# Notes on a Binder for a Class I Methyltransferase

The target is a class I SAM-dependent methyltransferase from *Streptomyces erythrochromogenes*.

Target sequence: MLGLRFRRQPRLFRDPLPLPIQHLPEQGITVHPGRAEHLPFPDGAFDAVTASWVLHYTDDPQAAIGEMLRVLDRDDPHARIVLVQGTPDNHMVELLNRHCVLPAGEQDDHQGHLLHLAARQCVEAGLTDVSYRAVDAALVPDPGAPDRQAAQTARILADFWHAHHPDNPAMRASLEQDLLAHYGAGHQAVDDSAVLVTARRP

Starting design: MSDEELVALALEALAEALNEEYGVKPKVVFTEEDGKRRITLIKFRPSDDEPYPPPGFGILLLVKQEDNEIKVITI

The predicted pose of the binder on its target:
């Protein structure tokens, strides 16, 4: 069930014109529509590949990593893959699972296993120098009283994956109670922590 | 280009695209701890005309540094 929701969300970005071109070309960036599981580039074309919050939206994460490895010039001593995914204890995803995903009867989302899968696949391909680092990501509400921050954050989180779900109002109410306690305790943000994994040649 | 710089470039490209399309303006902040850069991403809600962030985004960035070529794949 949840995998079908992920495919629908990434399908909104399958339009050939998903990014404003005038901003990206200024930095030498060209945009290509495509799927991570089938990259339209030859073997060994690039010396670095980075994927930030991509894998949990793919239909086949192993195929996507396989394509990243295929297009990487692994004979280049500087070749590397750099991945960012949410941590297993990501507070934002925990809130989404508890208040939205599980109440909807869906399978809870655990993004942390994807980096382990990807790292293993990279090692099997010869990129055996693997390192891990923290990425501090957070959802920061507008300044205000805790009840306003809770209402705002609850709306954002309920709409994150369940904007059109018939139970969305109940999901927001459930989130708002939890978030009121959170912001009332003096917290300034909801943690969306992640791990950066680099795999490179030894 | 460091690994953190590659990720920051990808996140800045994503932030620019989100800002143009949806009014979402995530901020990438670098801090240094013991001489190493740490990436902090702060997500903001969009402007008043965009009440919610769009569904979660990711970005795939492919780089050929020697040719100064950068490819972005949208999924």
């Amino acid at each position: 069930m949840l995998g079908l929701r992920f495919r629908r969300q990434p399908r909104l970005f399958r339009d050939p014109l998903p990014l404003p071109i005038q901003h990206l070309p200024e930095q030498g960036i060209t945009v290509h529509p495509g799927r991570a599981e089938h990259l339209p580039f030859p073997d060994g074309a690039f010396d670095a590949v980075t994927a930030s919050w991509v894998l949990h939206y793919t239909d086949d994460p192993q195929a996507a990593i396989g394509e990243m490895l295929r297009v990487l010039d692994r004979d280049d001593p500087h070749a590397r893959i750099v991945l960012v995914q949410g941590t297993p204890d990501n507070h934002m995803v925990e809130l989404l699972n508890r208040h939205c995903v599980l109440p909807a009867g869906e399978q809870d989302d655990h993004q942390g296993h994807l980096l382990h899968l990807a790292a293993r696949q990279c090692v099997e391909a010869g990129l055996t120098d693997v390192s891990y680092r923290a990425v501090d990501a957070a959802l920061v509400p507008d300044p205000g009283a805790p009840d306003r921050q809770a209402a705002q954050t609850a709306r954002i989180l309920a709409d994150f994956w369940h904007a059109h779900h018939p139970d969305n109002p109940a999901m927001r109410a459930s989130l708002e109670q939890d978030l009121l306690a959170h912001y009332g305790a003096g917290h300034q943000a909801v943690d969306d922590s992640a791990v950066l994994v680099t795999a490179r040649r030894p | 280009m460091s690994d953190e710089e590659l990720v920051a470039l990808a996140l800045e490209a994503l932030a620019e695209a989100l800002n143009e399309e949806y009014g979402v303006k995530p901020k990438v902040v670098f801090t240094e701890e013991d001489g190493k850069r740490r990436i902090t991403l702060i997500k903001f809600r969009p402007s008043d005309d965009e009440p919610y962030p769009p569904p979660g985004f990711g970005i795939l960035l492919l780089v050929k540094q020697e040719d100064n070529e950068i490819k972005v794949i949208t999924i």

Every structure here, and every verdict that one design binds better or worse than another, comes from computation, and no measurement has confirmed any of it.

## Strand 2 and the loop after it

Trial 1 makes two mutations in the starting design, Arg38→Asn/Tyr52→Trp. Arg38 lies in the binder's strand 2, and Tyr52 in the long loop that leads from strand 2 to strand 3. The model does not place the starting design reliably on the target, so what either residue touches cannot be said. The exchange removes a positive charge at 38 and swaps one aromatic ring for a larger one at 52.

Predicted binding is unchanged, and the working design stays as it was. The variant has no reliable placement either, so there are no contacts from which to argue a reason.

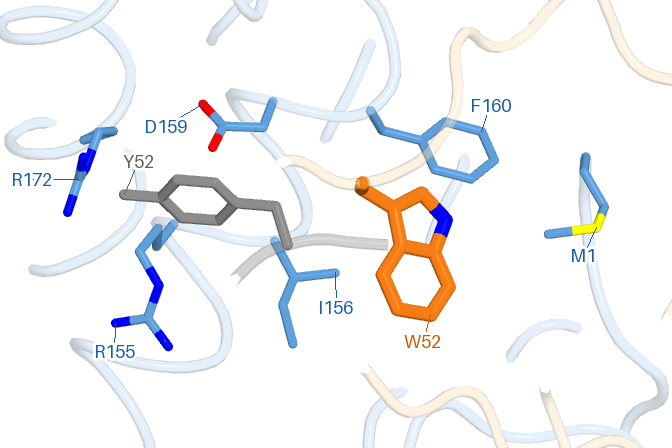
Close-up of Tyr52→Trp, with the old side chain in gray, the new one in orange and target residues including Arg155, Ile156, Asp159 and Phe160 in blue. The close-ups each come from a single predicted structure, whose polar contacts are dashed; the text counts only contacts that most of the models share.

Trial 2 tries Ser2→Asn/Ile42→Trp on the same starting design. Ser2 is in the short stretch before helix 1, and Ile42 is in the middle of strand 2. One mutation trades a small polar residue for a larger one; the other replaces a branched aliphatic side chain with a bulky aromatic one. The old contacts remain unknown.

This pair also leaves predicted binding where it was, and it is not kept. With the placement still uncertain, the result says little about either position.

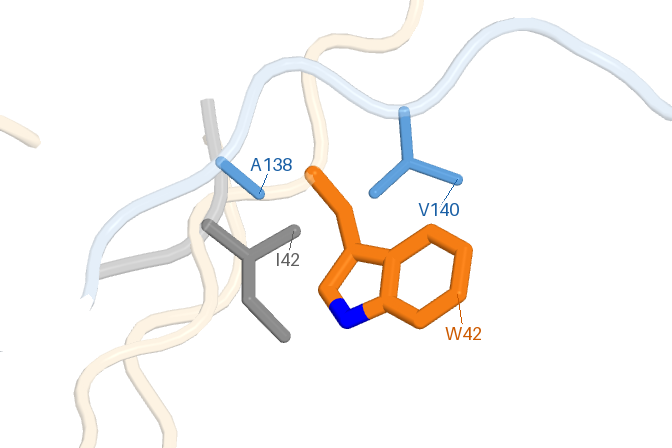
Close-up of Ile42→Trp near the target's Ala138 and Val140.

Trial 3 combines Glu20→Ala/Phe57→Leu. Glu20 follows helix 1, and Phe57 sits late in the loop before strand 3. The first mutation takes away a negative charge, and the second exchanges an aromatic ring for a smaller aliphatic group. Again, the original contacts cannot be read.

No change in predicted binding follows, and the starting design remains the working design. The contacts offer no explanation, because the variant is not placed reliably.

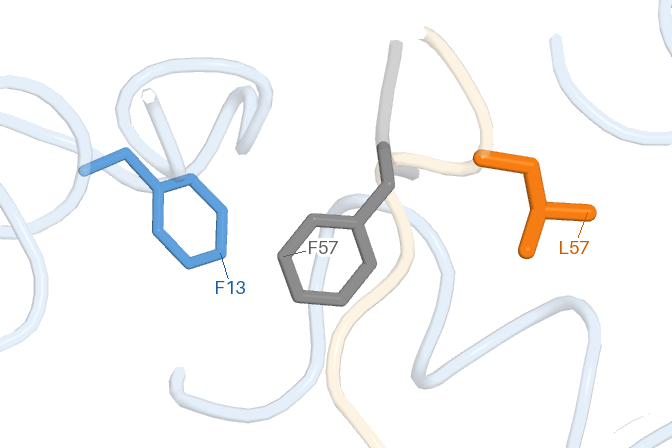
Close-up of Phe57→Leu near the target's Phe13.

Trial 4 returns to position 52 with a different residue and adds a neighbor from strand 2: Arg45→His/Tyr52→Lys. Arg45 is near the end of strand 2. At 45 a long, charged side chain gives way to a compact ring, while at 52 an aromatic residue becomes a positively charged one. What the old residues touched is still unknown.

Predicted binding is improved, and both mutations are carried forward. The model now gives a placement that can be read: His45 lies against the target's Ile156, and Lys52 comes lightly near the target's Asp159. Opposite charges at 52 and Asp159 may help, but the contact is slight, and the two mutations were never separated, so neither can claim the gain.

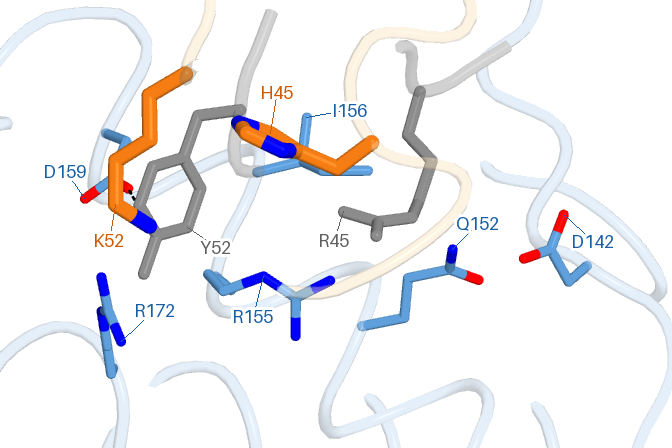
Close-up of Arg45→His/Tyr52→Lys, with the target's Asp142, Gln152, Arg155, Ile156 and Asp159 among the residues drawn.

## Helix 1 and the sheet beside it

Trial 5 pairs a helix mutation with a strand mutation, Leu11→Asn/Leu62→Trp. In the working design, Leu11 of helix 1 rests against the target's Trp53. Leu62, in strand 3, sits among the target's Phe41, Phe46 and Val49. Both positions therefore face greasy surface, and the trial puts a polar side chain at one and a much larger aromatic at the other.

The result is reduced predicted binding, so both leucines stay. The variant loses its reliable placement, which means its new contacts cannot be described. A likely reason is that asparagine suits a greasy neighbor poorly and tryptophan is too big for the space leucine fills, though the trial does not say which matters more.

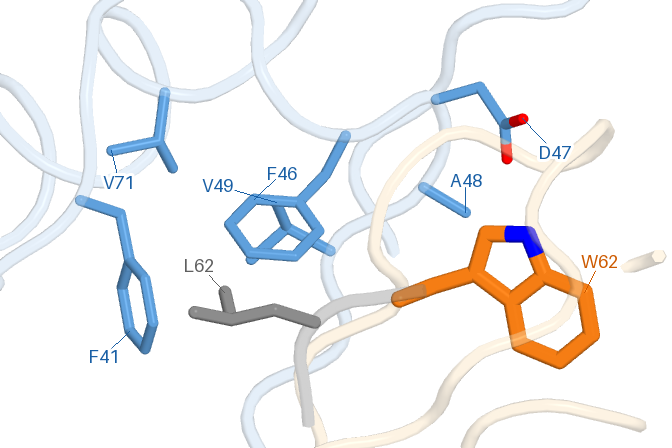
Close-up of Leu62→Trp, the variant laid onto the earlier design's pose, with the target's Phe41, Phe46 and Val49 among the residues drawn.

Trial 6 moves to strand 4 and the chain end with Asn68→Gly/Ile75→Leu. Asn68 only grazes the target's Gln27 and Gly28. Ile75, the last residue of the binder, leans on the target's Val54. One mutation strips a side chain away entirely; the other merely rearranges an aliphatic one.

Predicted binding holds steady, and neither mutation is kept. Gly68 has the same light contacts as before, while Leu75 keeps Val54 and also reaches the target's Arg35 and Ala36. Leucine and isoleucine are alike in size and greasiness, which probably explains why so little changes at the chain end.

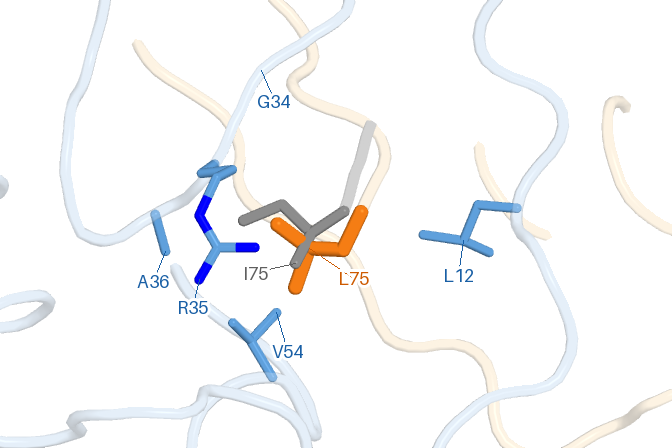
Close-up of Ile75→Leu, with the target's Arg35, Ala36 and Val54 among the residues drawn.

Trial 7 tests Glu16→Thr/Ile73→Gln. Glu16, in helix 1, hydrogen-bonds to the target's His23 and lies against it. Ile73, in strand 4, nestles among the target's His32, Gly34, Leu39 and Phe41. Here a charged residue becomes a small polar one, and a greasy residue becomes an uncharged polar one.

The pair leaves predicted binding unchanged and is set aside. The binder settles into a somewhat different position, where Thr16 meets the target's Gln27 instead of His23. Gln73 hydrogen-bonds to His32 and still rests on Phe41, now with Phe46 as well. Elsewhere, Gln65 loses its hydrogen bond to the target's Asp47. Glutamine's new hydrogen bond may offset some lost greasy contact, but the shift in position blurs the accounting.

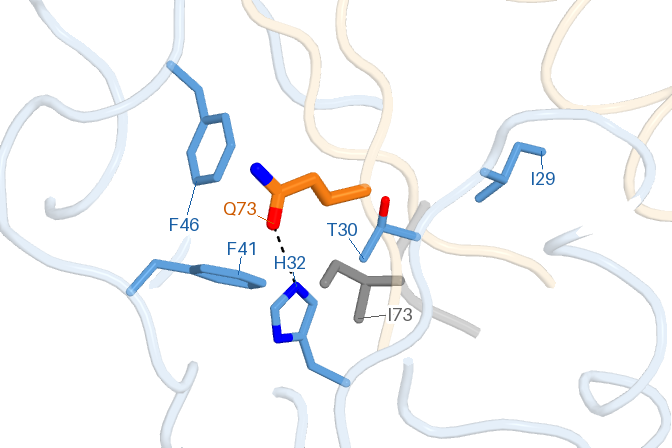
Close-up of Ile73→Gln, the old binder laid onto the new pose, with the target's His32, Phe41 and Phe46 among the residues drawn.

Trial 8 looks at two strand 3 residues, with Ile59→Phe/Val63→Arg. In the working design both are joined to the target through backbone-to-backbone hydrogen bonds: Ile59 with Ser52, and Val63 with Asp47 and Ala48. The mutations bring in a large aromatic side chain and a long, positively charged one.

Predicted binding is reduced, and the working design keeps Ile59 and Val63. The variant has no dependable placement, so whether the backbone hydrogen bonds survive cannot be told. Both new side chains are much bulkier than the old ones, and that may disturb the strand, but the contacts cannot show it.

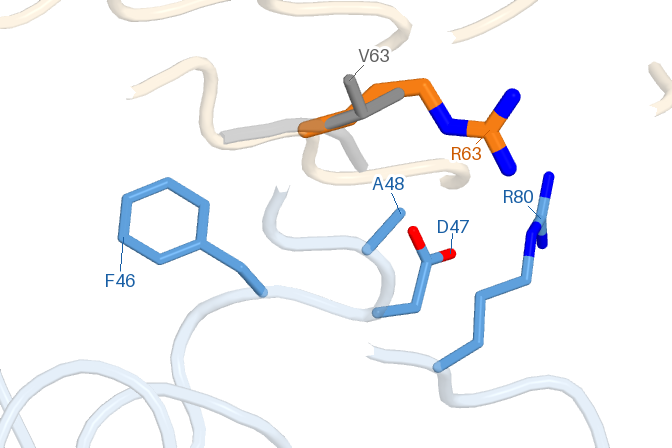
Close-up of Val63→Arg near the target's Phe46, Asp47, Ala48 and Arg80.

## The end of strand 2

Trial 9 is a single mutation, Pro46→Ile, next door to His45. The proline makes only slight contact with the target's Asp142 and Gln152. Isoleucine is greasier and, unlike proline, has a backbone N–H.

Predicted binding is improved by a large margin, and Ile46 joins the working design. The isoleucine lies against the target's Leu139, Val140, Pro141, Gln152, Thr153 and Ile156, and its backbone hydrogen-bonds with those of Val140 and Asp142. The binder also moves, giving up a few contacts farther back along strand 2, among them a backbone hydrogen bond between Ile39 and the target's Asp136. The likely reason for the gain is that isoleucine supplies both a greasy side chain and a backbone able to pair fully, where proline cannot.

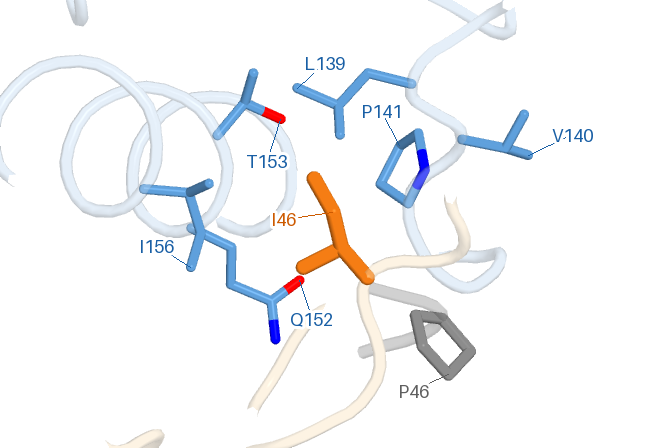
Close-up of Pro46→Ile, the old binder laid onto the new pose, with the target's Leu139, Val140, Pro141, Gln152, Thr153 and Ile156.

Trial 10 stays at this position with Ile46→Met. The isoleucine has the contacts just described. Methionine is also greasy, but its side chain is longer, unbranched and more flexible.

This time predicted binding is reduced, and Ile46 is retained. Met46 touches the same six target residues and keeps the backbone pairing with Val140, but not that with Asp142. His45 loses its own hydrogen bond to Asp142, although the backbone of Asp48 gains one. The weaker prediction probably reflects this loosened pairing around Asp142, since the side-chain contacts look much the same.

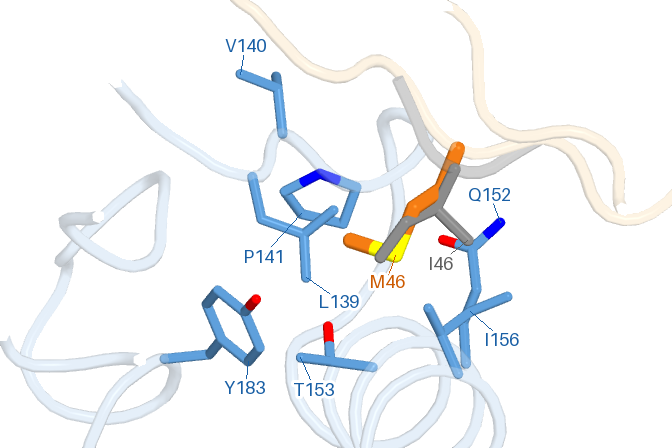
Close-up of Ile46→Met, with the target's Leu139, Val140, Pro141, Gln152, Thr153 and Ile156 among the residues drawn.

## The start of strand 3

Trial 11 changes two neighbors, Gly58→Asp/Ile59→Pro. Gly58, at the end of the loop, brushes the target's Ser52, Trp53, Val54 and Tyr57. Ile59 opens strand 3 and shares backbone hydrogen bonding with Ser52. The trial adds a negative charge at 58 and a proline at 59.

Predicted binding falls, and neither mutation is kept. Asp58 now lies against Tyr57, while Pro59 has only light contact with Ser52 and Val54 and no longer hydrogen-bonds to Ser52. The binder moves too, and contacts are lost at Ala17, Val24 and Phe44. Proline's missing backbone N–H is a plausible cause, though Asp58 changes at the same time and may share the blame.

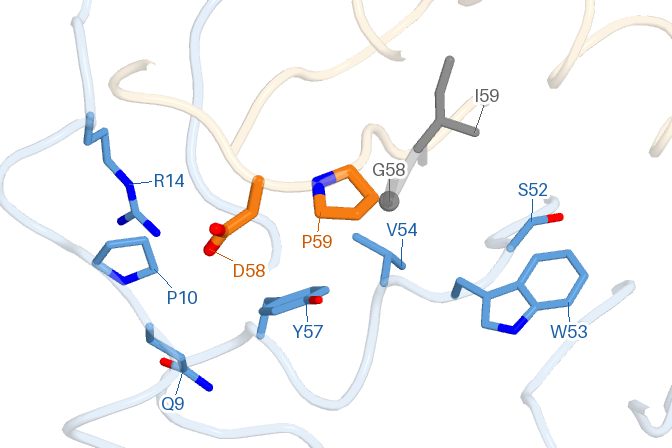
Close-up of Gly58→Asp/Ile59→Pro, the old binder laid onto the new pose, with the target's Ser52, Trp53, Val54 and Tyr57 among the residues drawn.

## Strands 3 and 4

Trial 12 revisits strand 4 with Asn68→Met alone. Asn68 has no more than a passing contact with the target's Gly28. The mutation replaces a polar side chain with a longer, greasy one.

Predicted binding does not change, and asparagine stays. Met68 has the same faint contact with Gly28. Farther away, Asp48 of the binder forms a salt bridge with the target's Arg148 but also comes close to the like-charged Asp142, and Ala17 loses its contact with the target's Ile21. A position this lightly engaged probably has little to offer either residue.

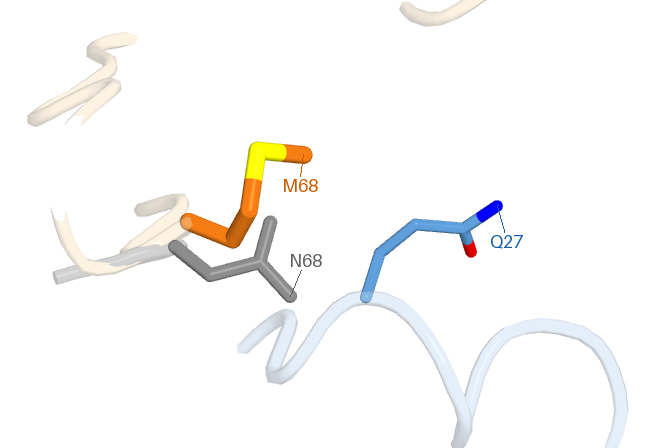
Close-up of Asn68→Met near the target's Gln27.

Trial 13 combines Val63→Phe/Thr74→Leu. Val63 is paired through its backbone with the target's Asp47 and Ala48. Thr74, near the end of strand 4, has slight contact with the target's Pro16, Leu17, His32 and Gly34. Both mutations bring in larger, greasier side chains.

The pair is carried forward, because predicted binding is improved. Phe63 keeps both backbone partners and lies against Ala48 as well, while Leu74 settles on Leu17. Nearby, Val7 gains contact with the target's Thr50, and Leu60 trades Ala51 for Val49. Added greasy contact is the likely reason, but the trial cannot divide the gain between the two positions.

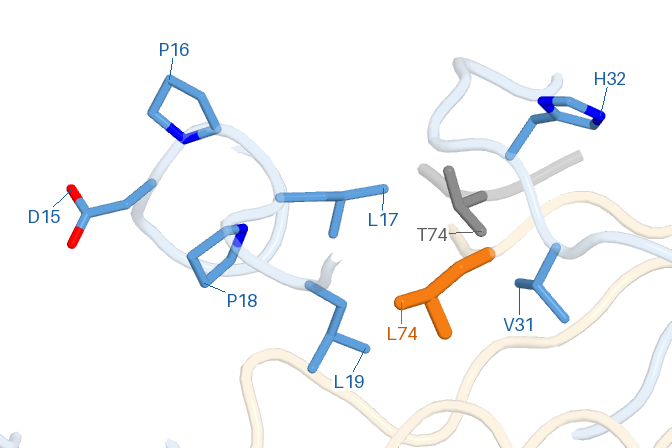
Close-up of Thr74→Leu, with the target's Pro16, Leu17, Val31 and His32 among the residues drawn.

Trial 14 tests Leu60→Ser in strand 3. In the working design, Leu60 sits against the target's Leu39, Val49 and Met68. Serine is smaller and polar.

Predicted binding drops sharply, and Leu60 stays. Ser60 touches only Ala51. Other contacts go as well: Val7 leaves Thr50, Leu74 moves from Leu17 to Ile21, and the backbone of Pro51 loses its hydrogen bond to the target's Arg155. The simplest reading is that serine is too small and too polar to replace leucine among three greasy residues.

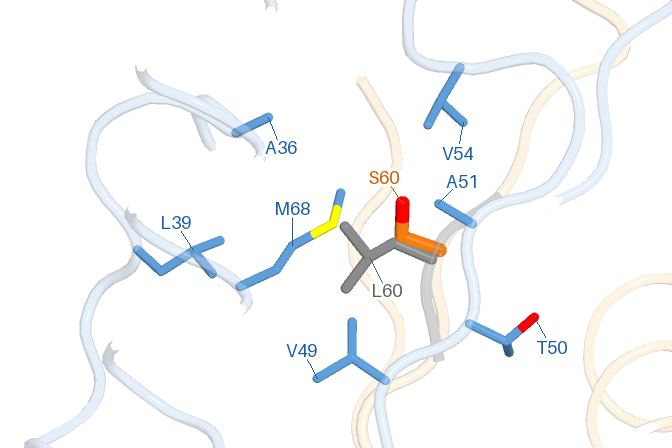
Close-up of Leu60→Ser, with the target's Leu39, Val49, Ala51 and Met68 among the residues drawn.

Trial 15 shortens an acidic side chain in strand 4, Glu69→Asp. Glu69 has only a glancing contact with the target's Phe46. The negative charge is kept, and the side chain loses one carbon.

Predicted binding is unchanged, and Glu69 remains. Asp69 has the same glancing contact, and Leu74 picks up the target's Val31. With the charge preserved and so little touching the target, a flat result is unsurprising.

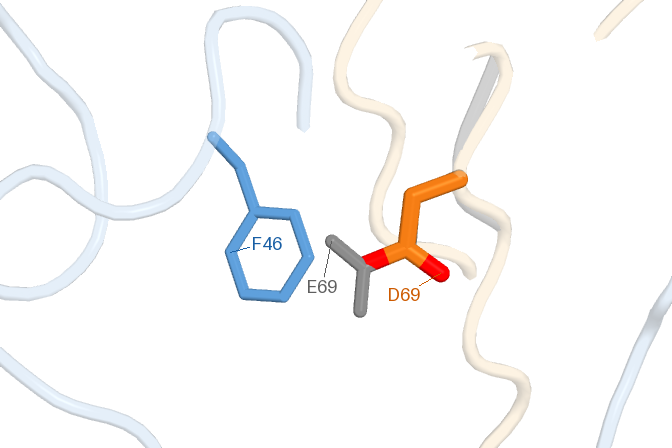
Close-up of Glu69→Asp near the target's Phe46.

The best design overall is therefore the one that carries Arg45→His, Tyr52→Lys, Pro46→Ile, Val63→Phe and Thr74→Leu. Its predicted binding is far better than that of the starting design.

Final design: MSDEELVALALEALAEALNEEYGVKPKVVFTEEDGKRRITLIKFHISDDEPKPPPGFGILLLFKQEDNEIKVILI

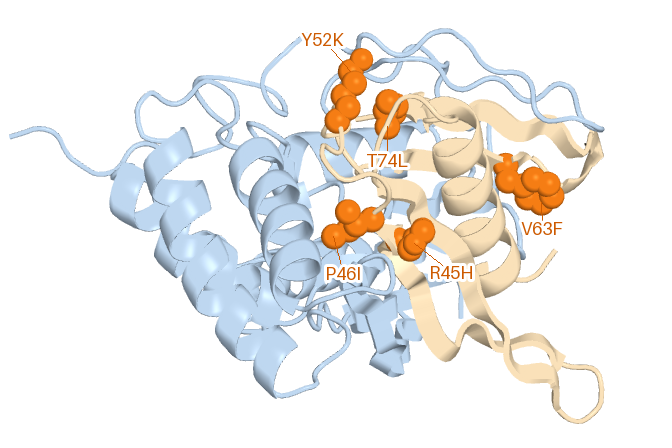
The whole final complex, with the target in pale blue, the binder in pale orange and the side chains that differ from the start as orange spheres.

## What this target wants from a binder

The predictions favor a binder whose strands 2 and 3 pair with the target through their backbones while greasy side chains fill the spaces between. The clearest lesson is at position 46, facing the target's Leu139 to Pro141 and Ile156. A branched aliphatic residue, isoleucine, is predicted to do better there than either proline or methionine.

Position 60 wants a greasy side chain of leucine's size against Leu39, Val49 and Met68, and a small polar residue is best avoided. Leu62 and Leu11 also face greasy surface, and keeping them is the safer choice, although they were changed only together. At 59, isoleucine is preferred to phenylalanine or proline, with the caution that each came with a second mutation. At 63 and 74, phenylalanine and leucine are favored as a pair; arginine at 63 appeared only in a weaker pair.

Charge matters around the rim. In the final model, the binder's Asp3 forms salt bridges with the target's Arg80 and Arg200, Glu4 with Arg133, and Asp49 with Arg148. These acids look worth keeping, though no trial tests them. Arg38, by contrast, sits near the like-charged Arg133; its one replacement was tried before the placement was reliable, so the question is open. His45 and Lys52 are favored together, with their separate shares unknown.

Positions 68 and 69 have little contact with the target and tolerate the changes tried, so they are poor places to seek large gains. All of this describes what the models prefer; whether any of these designs binds is still unknown.